The binder covers a surface of β-strands and adjoining loops on the ATP synthase epsilon chain of an unclassified Boseongicola. It is an 80-residue minibinder that meets this surface with two helices.

Target sequence: MPGTMQFDLVSPERSLASGQASSVLIPGADGDMVAMPDHAPVVTGLRPGIVAAEIDGGMLEFVVTGGFAQITTEGATVLADEALPKAEITSGFLDERIAAAKEGQEASTGATADETAKRVADLETLKGML

Starting binder: SEALAEFIRETIKILRHFRKMFEKILERIENGGPTDETEEVFEIVLKAFERYLKLAKPRLRQILREEEGEDDDEDEEEER

Backbone model:
């Protein structure tokens, strides 16, 4: 495969990845997608999940709790609310986010209640994947 | 029109996310966090914002062209 693209993963606190990737798996709110060089432009919200980038020398995996991703022909940028390398994740980290999401769910109504229920479910699923 | 309203709603959601990211970056600066890393994050987020505008402008132009193709006498209200 001759092509790579620029991949950036940032949260407000740090830049977690910056480099050339041949593919990036993105946990989109409307479904998982894979960004590759020359991908048609897309902007998508993120659900809690794993961002996986194929970069020379292996696969880098990051847990994100939300945000959005921007894919262009020049590359992919993930703008995460929170992100950590998968190896740094603890069960306590996710348990705290699940508890907070459940509190938000209890405070929400209508369409917001559906979104917060999905957030809880996505976080619980993410925990089971680790 | 309905298409324009949806575009604006989507734009608002994305702008809220950029605002939140900028607010958190500013807070980190005000709390004395690492300057070089924070500047790098800001530049990446700002570049992402620029790229977003490059994607959004052509779509807005397309929506507006479609509205100009309708009759000029339309009192189509922005009902939402």
């Amino acid at each position: 495969m001759p092509g790579t693209m620029q991949f950036d993963l940032v949260s407000p606190e740090r830049s977690l990845a910056s480099g050339q990737a041949s593919s990036v798996l993105i946990p989109g709110a409307d479904g998982d997608m894979v960004a590759m060089p020359d991908h048609a432009p897309v902007v998508t919200g993120l659900r809690p999940g794993i961002v996986a980038a194929e970069i020379d020398g292996g696969m880098l995996e990051f847990v994100v709790t939300g945000g959005f991703a921007q894919i262009t022909t020049e590359g992919a940028t993930v703008l995460a609310d929170e992100a950590l390398p998968k190896a740094e994740i603890t069960s306590g980290f996710l348990d705290e986010r699940i508890a907070a999401a459940k509190e938000g769910q209890e405070a929400s109504t209508g369409a917001t209640a559906d979104e917060t229920a999905k957030r809880v479910a996505d976080l619980e699923t993410l925990k089971g994947m680790l | 029109s309905e298409a324009l309203a949806e575009f604006i709603r989507e734009t608002i959601k994305i702008l809220r996310h950029f605002r939140k990211m900028f607010e958190k970056i500013l807070e980190r600066i005000e709390n004395g966090g690492p300057t070089d890393e924070t500047e790098e994050v800001f530049e990446i987020v700002l570049k992402a914002f620029e790229r977003y505008l490059k994607l959004a402008k052509p779509r807005l132009r397309q929506i507006l062209r479609e509205e100009e193709g309708e009759d000029d006498d339309e009192d189509e209200e922005e009902e939402r």

Every structure and outcome here is computed, not measured. Each design adds binder substitutions to the running best, which is initially the starting binder.

## Design 1

With A5L+M21F+K24R, predicted binding tracks the running best closely. Binder Phe21 keeps methionine's contacts with target Ser11, Pro12 and Leu79 and extends to Val10 and Ala80. Binder Arg24 adds a salt bridge to target Glu13 and a hydrogen bond to the Asp81 backbone, while binder Leu5 lies off the interface. Lost contacts elsewhere, with target Phe68 and Leu79, may offset these gains. The set is not kept.

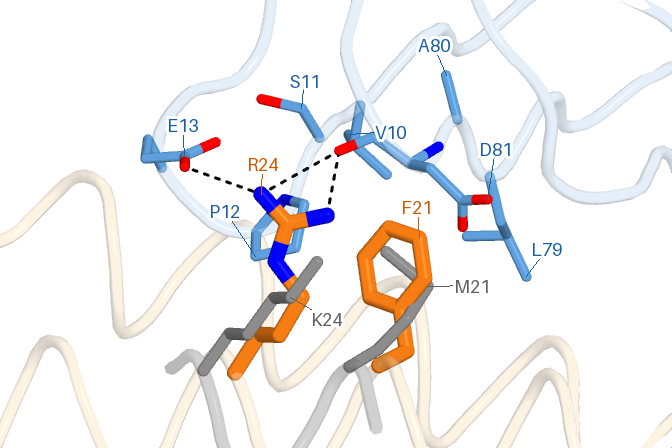
M21F+K24R beside target Val10 to Glu13 and Leu79 to Asp81, with old side chains gray, new ones orange and target residues blue. Dashes in these pictures mark polar contacts in a single prediction; the description keeps to bonds found in a majority of the models.

## Design 2

For F18L+E37F+V41F+L55A, the prediction is essentially unchanged binding. The binder's new rings at 37 and 41 spread over target Val10 to Ser15, but its smaller Leu18 and Ala55 give up target Leu79 and Pro41, respectively. Gains and losses plausibly cancel, and the running best stands.

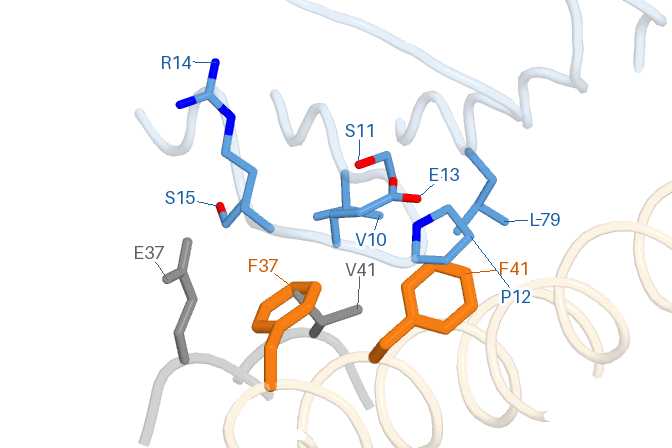
V41F+E37F with target Val10 to Ser15 and Leu79.

## Design 3

The I14L+R28H+E37N+I44T variant preserves predicted binding. Binder Leu14 adds target Val43 to its Phe68 contact, while binder His28, Asn37 and Thr44 still meet target Glu13, Arg14 and Val10, respectively. These positions appear tolerant as long as their partners stay within reach. Nothing is carried forward.

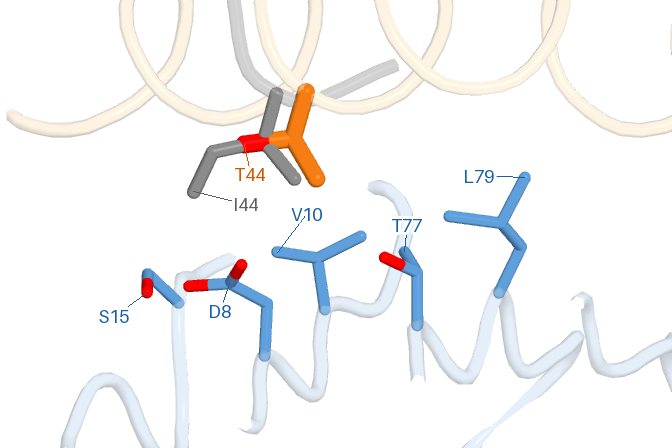
I44T near target Asp8, Val10 and Leu79.

## Design 4

Modelled binding of E40Q+R51Q+Y52I is on par with the running best. Binder Gln51 loses arginine's hydrogen bond to target Thr77, whereas binder Ile52 sits more closely against target Val43 and Gln70 than tyrosine does. Binder position 40 still only grazes target Ser15. The exchange seems roughly even and is not adopted.

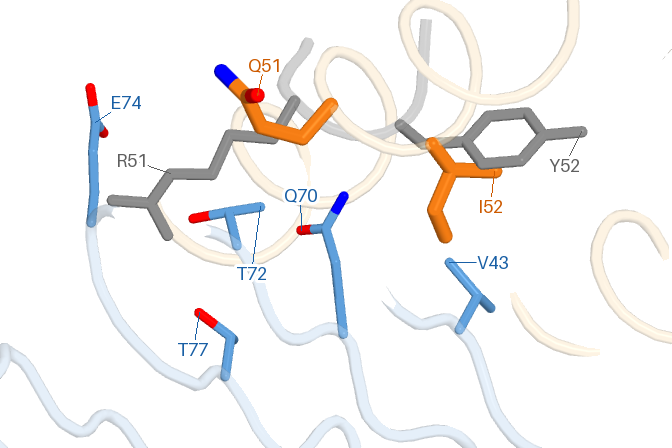
R51Q+Y52I near target Val43, Gln70, Thr72 and Thr77.

## Design 5

With F18L+R28M+I44L, the binder is predicted to underperform the running best. Binder Met28 adds target Pro12 and binder Leu44 retains target Val10, but binder Leu18 again falls short of target Leu79. Design 2 may have made up for that loss through Phe41, which reaches the same leucine, although F18L is not isolated in either. The set is dropped.

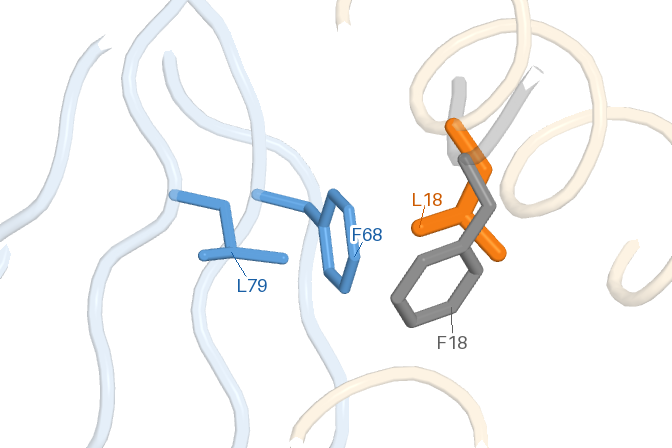
F18L beside target Phe68 and Leu79.

## Design 6

For I14L+M21E+L55K, the prediction is much weaker binding, with no reliable placement on the target. Glu21 brings a carboxylate to where the binder's methionine lies against target Pro12 and Leu79, and Lys55 puts a charge where its leucine meets target Pro41. The cost of burying charge against nonpolar groups is a likely cause, since I14L is tolerated in design 3. None is kept.

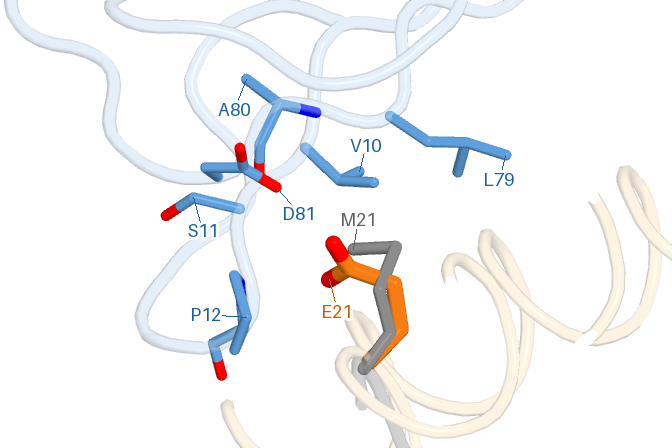
M21E, laid onto the earlier design's pose, near target Val10, Pro12 and Leu79.

## Design 7

The R28T+V45L+R51E variant leaves predicted binding about level. Binder Leu45 makes firmer contact with target Leu79 than valine does, while binder Thr28 largely withdraws from target Glu13. Binder Glu51 gives up the bond to target Thr77 and sits near the like-charged Glu74, a repulsion that may be mild at an exposed edge. The running best is unchanged.

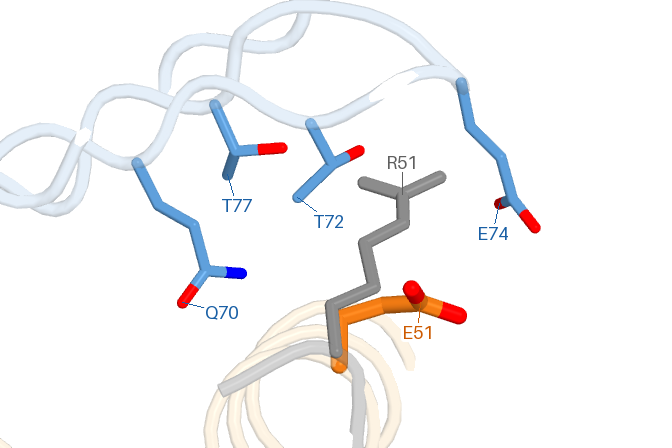
R51E near target Gln70, Thr72, Glu74 and Thr77.

## Design 8

Modelled binding of V45D+R51Y+L55Y is weaker than that of the running best, and the binder's position is uncertain. Asp45 replaces a binder valine at the edge of target Val10 and Leu79, a poor setting for a charge. The tyrosines might also crowd target Thr77 and Pro41, but neither idea can be checked against contacts. The set is discarded.

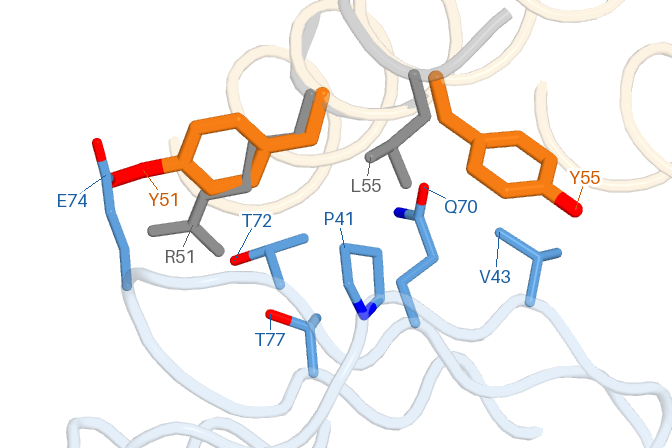
R51Y+L55Y with target Pro41, Val43, Glu74 and Thr77.

## Design 9

With M21F+K24R+E40K, the binder is predicted to outbind the running best. Binder Phe21 extends methionine's footprint to target Val10, Arg24 reaches target Asp81 as well as Pro12, and Lys40 settles against target Ser15. Binder Val45 closes on target Leu79, though some first-helix contacts are lost. Design 1 differs only in having A5L instead of E40K, so Lys40 may tip the balance, perhaps by removing negative charge near an acidic surface. This becomes the running best.

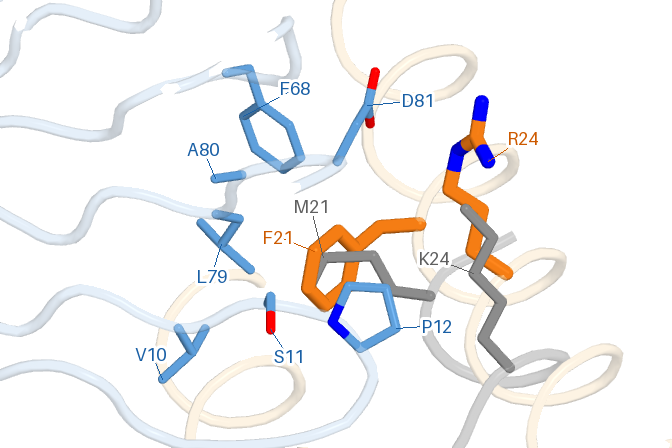
M21F+K24R near target Val10, Pro12, Leu79 and Asp81.

## Design 10

For I14L+F18L+V41H+L55I, the prediction is sharply reduced binding, without a dependable bound structure. His41 puts a polar ring where the binder's valine meets target Pro12 and Arg14. Size alone seems an unlikely cause, given Phe41 in design 2. The other substitutions alter contacts with target Val43, Phe68 and Pro41 and may share responsibility. None is retained.

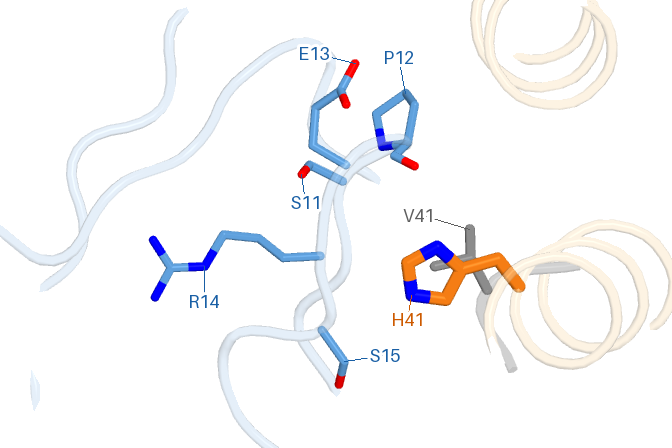
V41H beside target Ser11 to Ser15.

## Design 11

The F21V+Y52P+L55F variant diminishes predicted binding. Binder Val21 touches target Phe68 and Leu79 but abandons the Val10 to Pro12 stretch covered by the ring. Binder Phe55 loses target Pro41, and Pro52, which only skims target Gln70, may distort the binder's second helix. The running best stays.

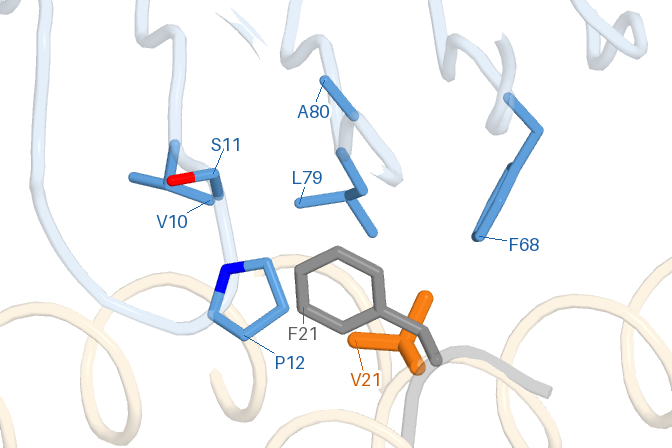
F21V with target Val10, Pro12, Phe68 and Leu79.

## Design 12

Modelled binding of H17R+R28N+R51Q+L55M is stronger than that of the running best. Binder Arg17 stays against target Phe68 and, longer than histidine, also hydrogen-bonds to the Gly67 backbone. Binder Gln51 trades arginine's salt bridge with target Glu74 and bond to Thr77 for a hydrogen bond to Glu74. Binder Asn28 and Met55 retain target Glu13 and Pro41, respectively. The new backbone bond is a plausible contributor, though not isolated, and all four substitutions are carried forward.

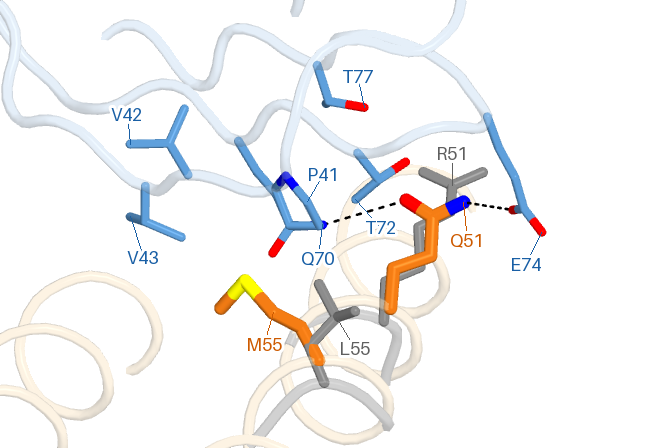
R51Q+L55M near target Pro41, Thr72, Glu74 and Thr77.

## Design 13

With F18Y+E37N+V41T+Q51L, the binder is expected to fall behind the running best. Binder Tyr18 gains a hydrogen bond to target Gln70, and binder Asn37 and Thr41 bond to the target backbone around Glu13 and Ser15. However, Thr41 loses target Pro12 and Arg14, Leu51 cannot hydrogen-bond to target Glu74, and the binder's Tyr52 backbone releases target Gln70. The new polar bonds apparently fail to repay these losses, and the set is dropped.

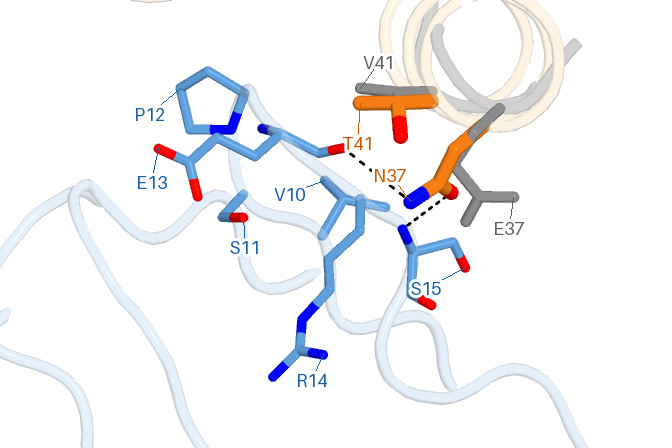
V41T+E37N along target Val10 to Ser15.

## Design 14

For A5L+E39I+R80D, the prediction is enhanced binding. None of these binder positions steadily touches the target, before or after. Elsewhere, binder Val41 gains target Ser15 and Tyr52 gains target Val43, while binder Arg24 loses a salt bridge to target Glu13. The contacts do not clearly explain the improvement, which may be indirect. This is the new running best.

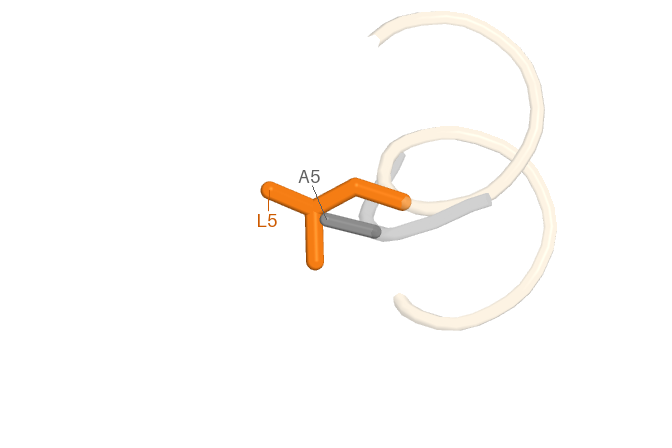
A5L, with no target residue close enough to be drawn.

## Design 15

The R17Q+Y52S+M55L variant greatly diminishes predicted binding. Binder Gln17 keeps target Phe68 but loses the Gly67 backbone bond, and binder Ser52 hydrogen-bonds to target Gln70 but no longer covers Val43. Binder Leu55 still meets target Pro41, as in earlier running bests, so the other two substitutions are likelier causes. None is adopted.

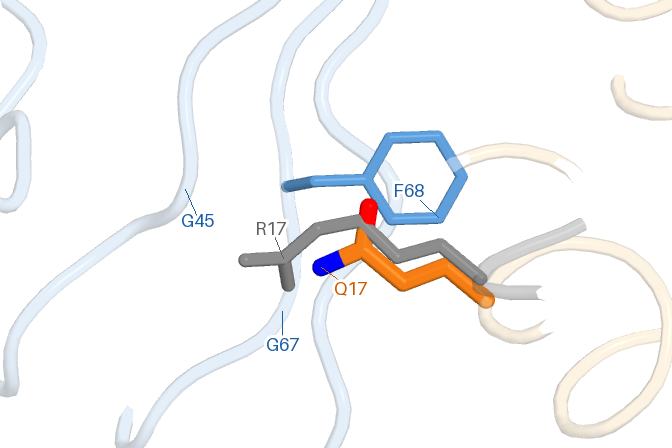
R17Q near target Gly45, Gly67 and Phe68.

## Design 16

Modelled binding of R17A+F21L+A48L is far weaker than that of the running best, and no trustworthy complex emerges. Binder Ala17 is too short to replace arginine against target Gly67 and Phe68, and Leu21 offers less surface than the ring. Leu48 adds bulk where the binder backbone approaches target Gln70. Any of these could contribute, and the set is discarded.

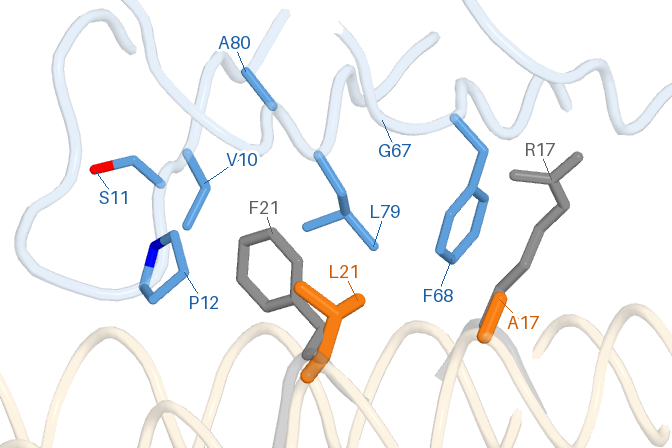
F21L+R17A with target Val10, Pro12, Gly67, Phe68 and Leu79.

## Design 17

With F21I+R24K+E37D+M55F, the binder is predicted to trail the running best by a wide margin. Binder Ile21 retains only target Leu79, Lys24 loses arginine's salt bridge and backbone bond to target Asp81, and the shorter Asp37 leaves target Arg14 and Ser15. Preserving charge thus does not preserve these contacts. Binder Phe55 adds target Val43, seemingly too little to compensate, and the running best holds.

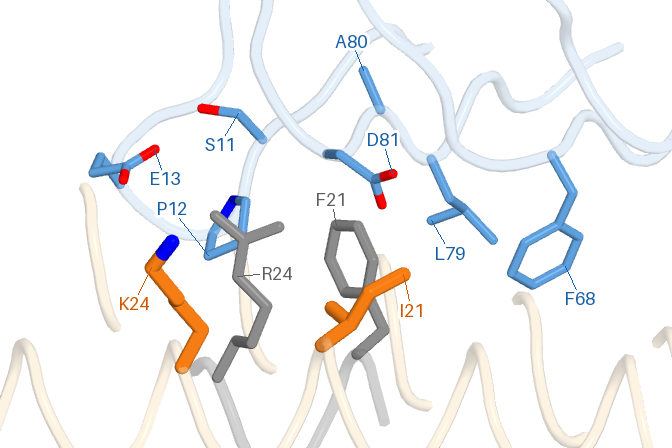
F21I+R24K near target Pro12, Leu79 and Asp81.

## Design 18

For F21M+R24S+I25T+V45G, the prediction is a large loss of binding. Binder Met21 now only brushes target Phe68 and Leu79. Binder Ser24 and Thr25 still meet target Pro12, but Ser24 cannot reach Asp81, which pairs with binder Lys20 instead. Gly45 nearly loses target Leu79 and may loosen the binder's helix. Together these smaller residues probably underfill the interface, and they are not kept.

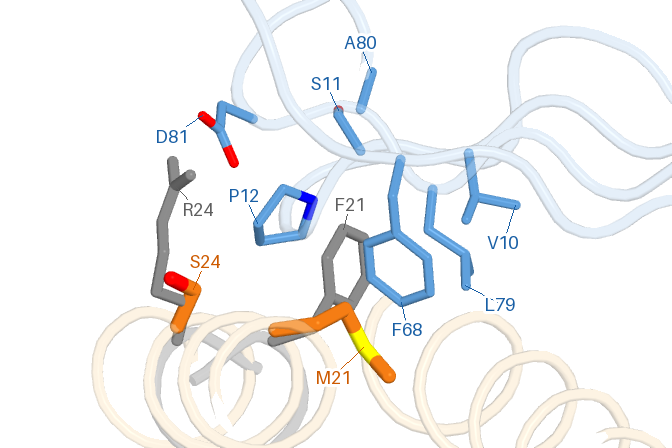
F21M+R24S near target Val10, Pro12, Leu79 and Asp81.

## What the predictions favor

The best overall is design 14, which carries A5L+H17R+M21F+K24R+R28N+E39I+E40K+R51Q+L55M+R80D. It is predicted to bind far better than the starting binder, with a confidently modelled interface.

Final binder: SEALLEFIRETIKILRRFRKFFERILENIENGGPTDETIKVFEIVLKAFEQYLKMAKPRLRQILREEEGEDDDEDEEEED

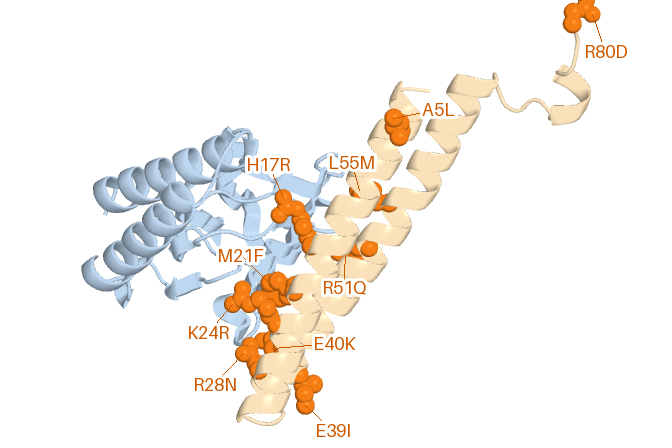
The whole final complex, with the target pale blue, the binder pale orange and side chains that differ from the start as orange spheres.

The predictions favor broad nonpolar coverage of target Val10, Pro12 and Leu79, centred on binder Phe21 and supported by Ile25, Val41, Ile44 and Val45. Binder Ile14, Phe18, Tyr52 and Met55 extend that coverage across target Val43, Phe68 and Pro41. A small residue at binder position 48 appears to suit the close backbone approach to target Gln70.

Around this core, the models favor long polar side chains: binder Arg17 for the target Gly67 backbone, Arg24 for target Asp81, Glu37 and Lys40 beside target Ser15, and Gln51 for target Glu74. Binder position 28 appears comparatively permissive.

The changes to avoid are those that accompany predicted losses: a smaller residue in place of binder Phe21, charge at 21, 45 or 55, a polar residue at 41, shortening of Arg17 or Arg24, bulk at 48, and proline or glycine in the second helix. Because every design combines substitutions, these preferences remain inferences.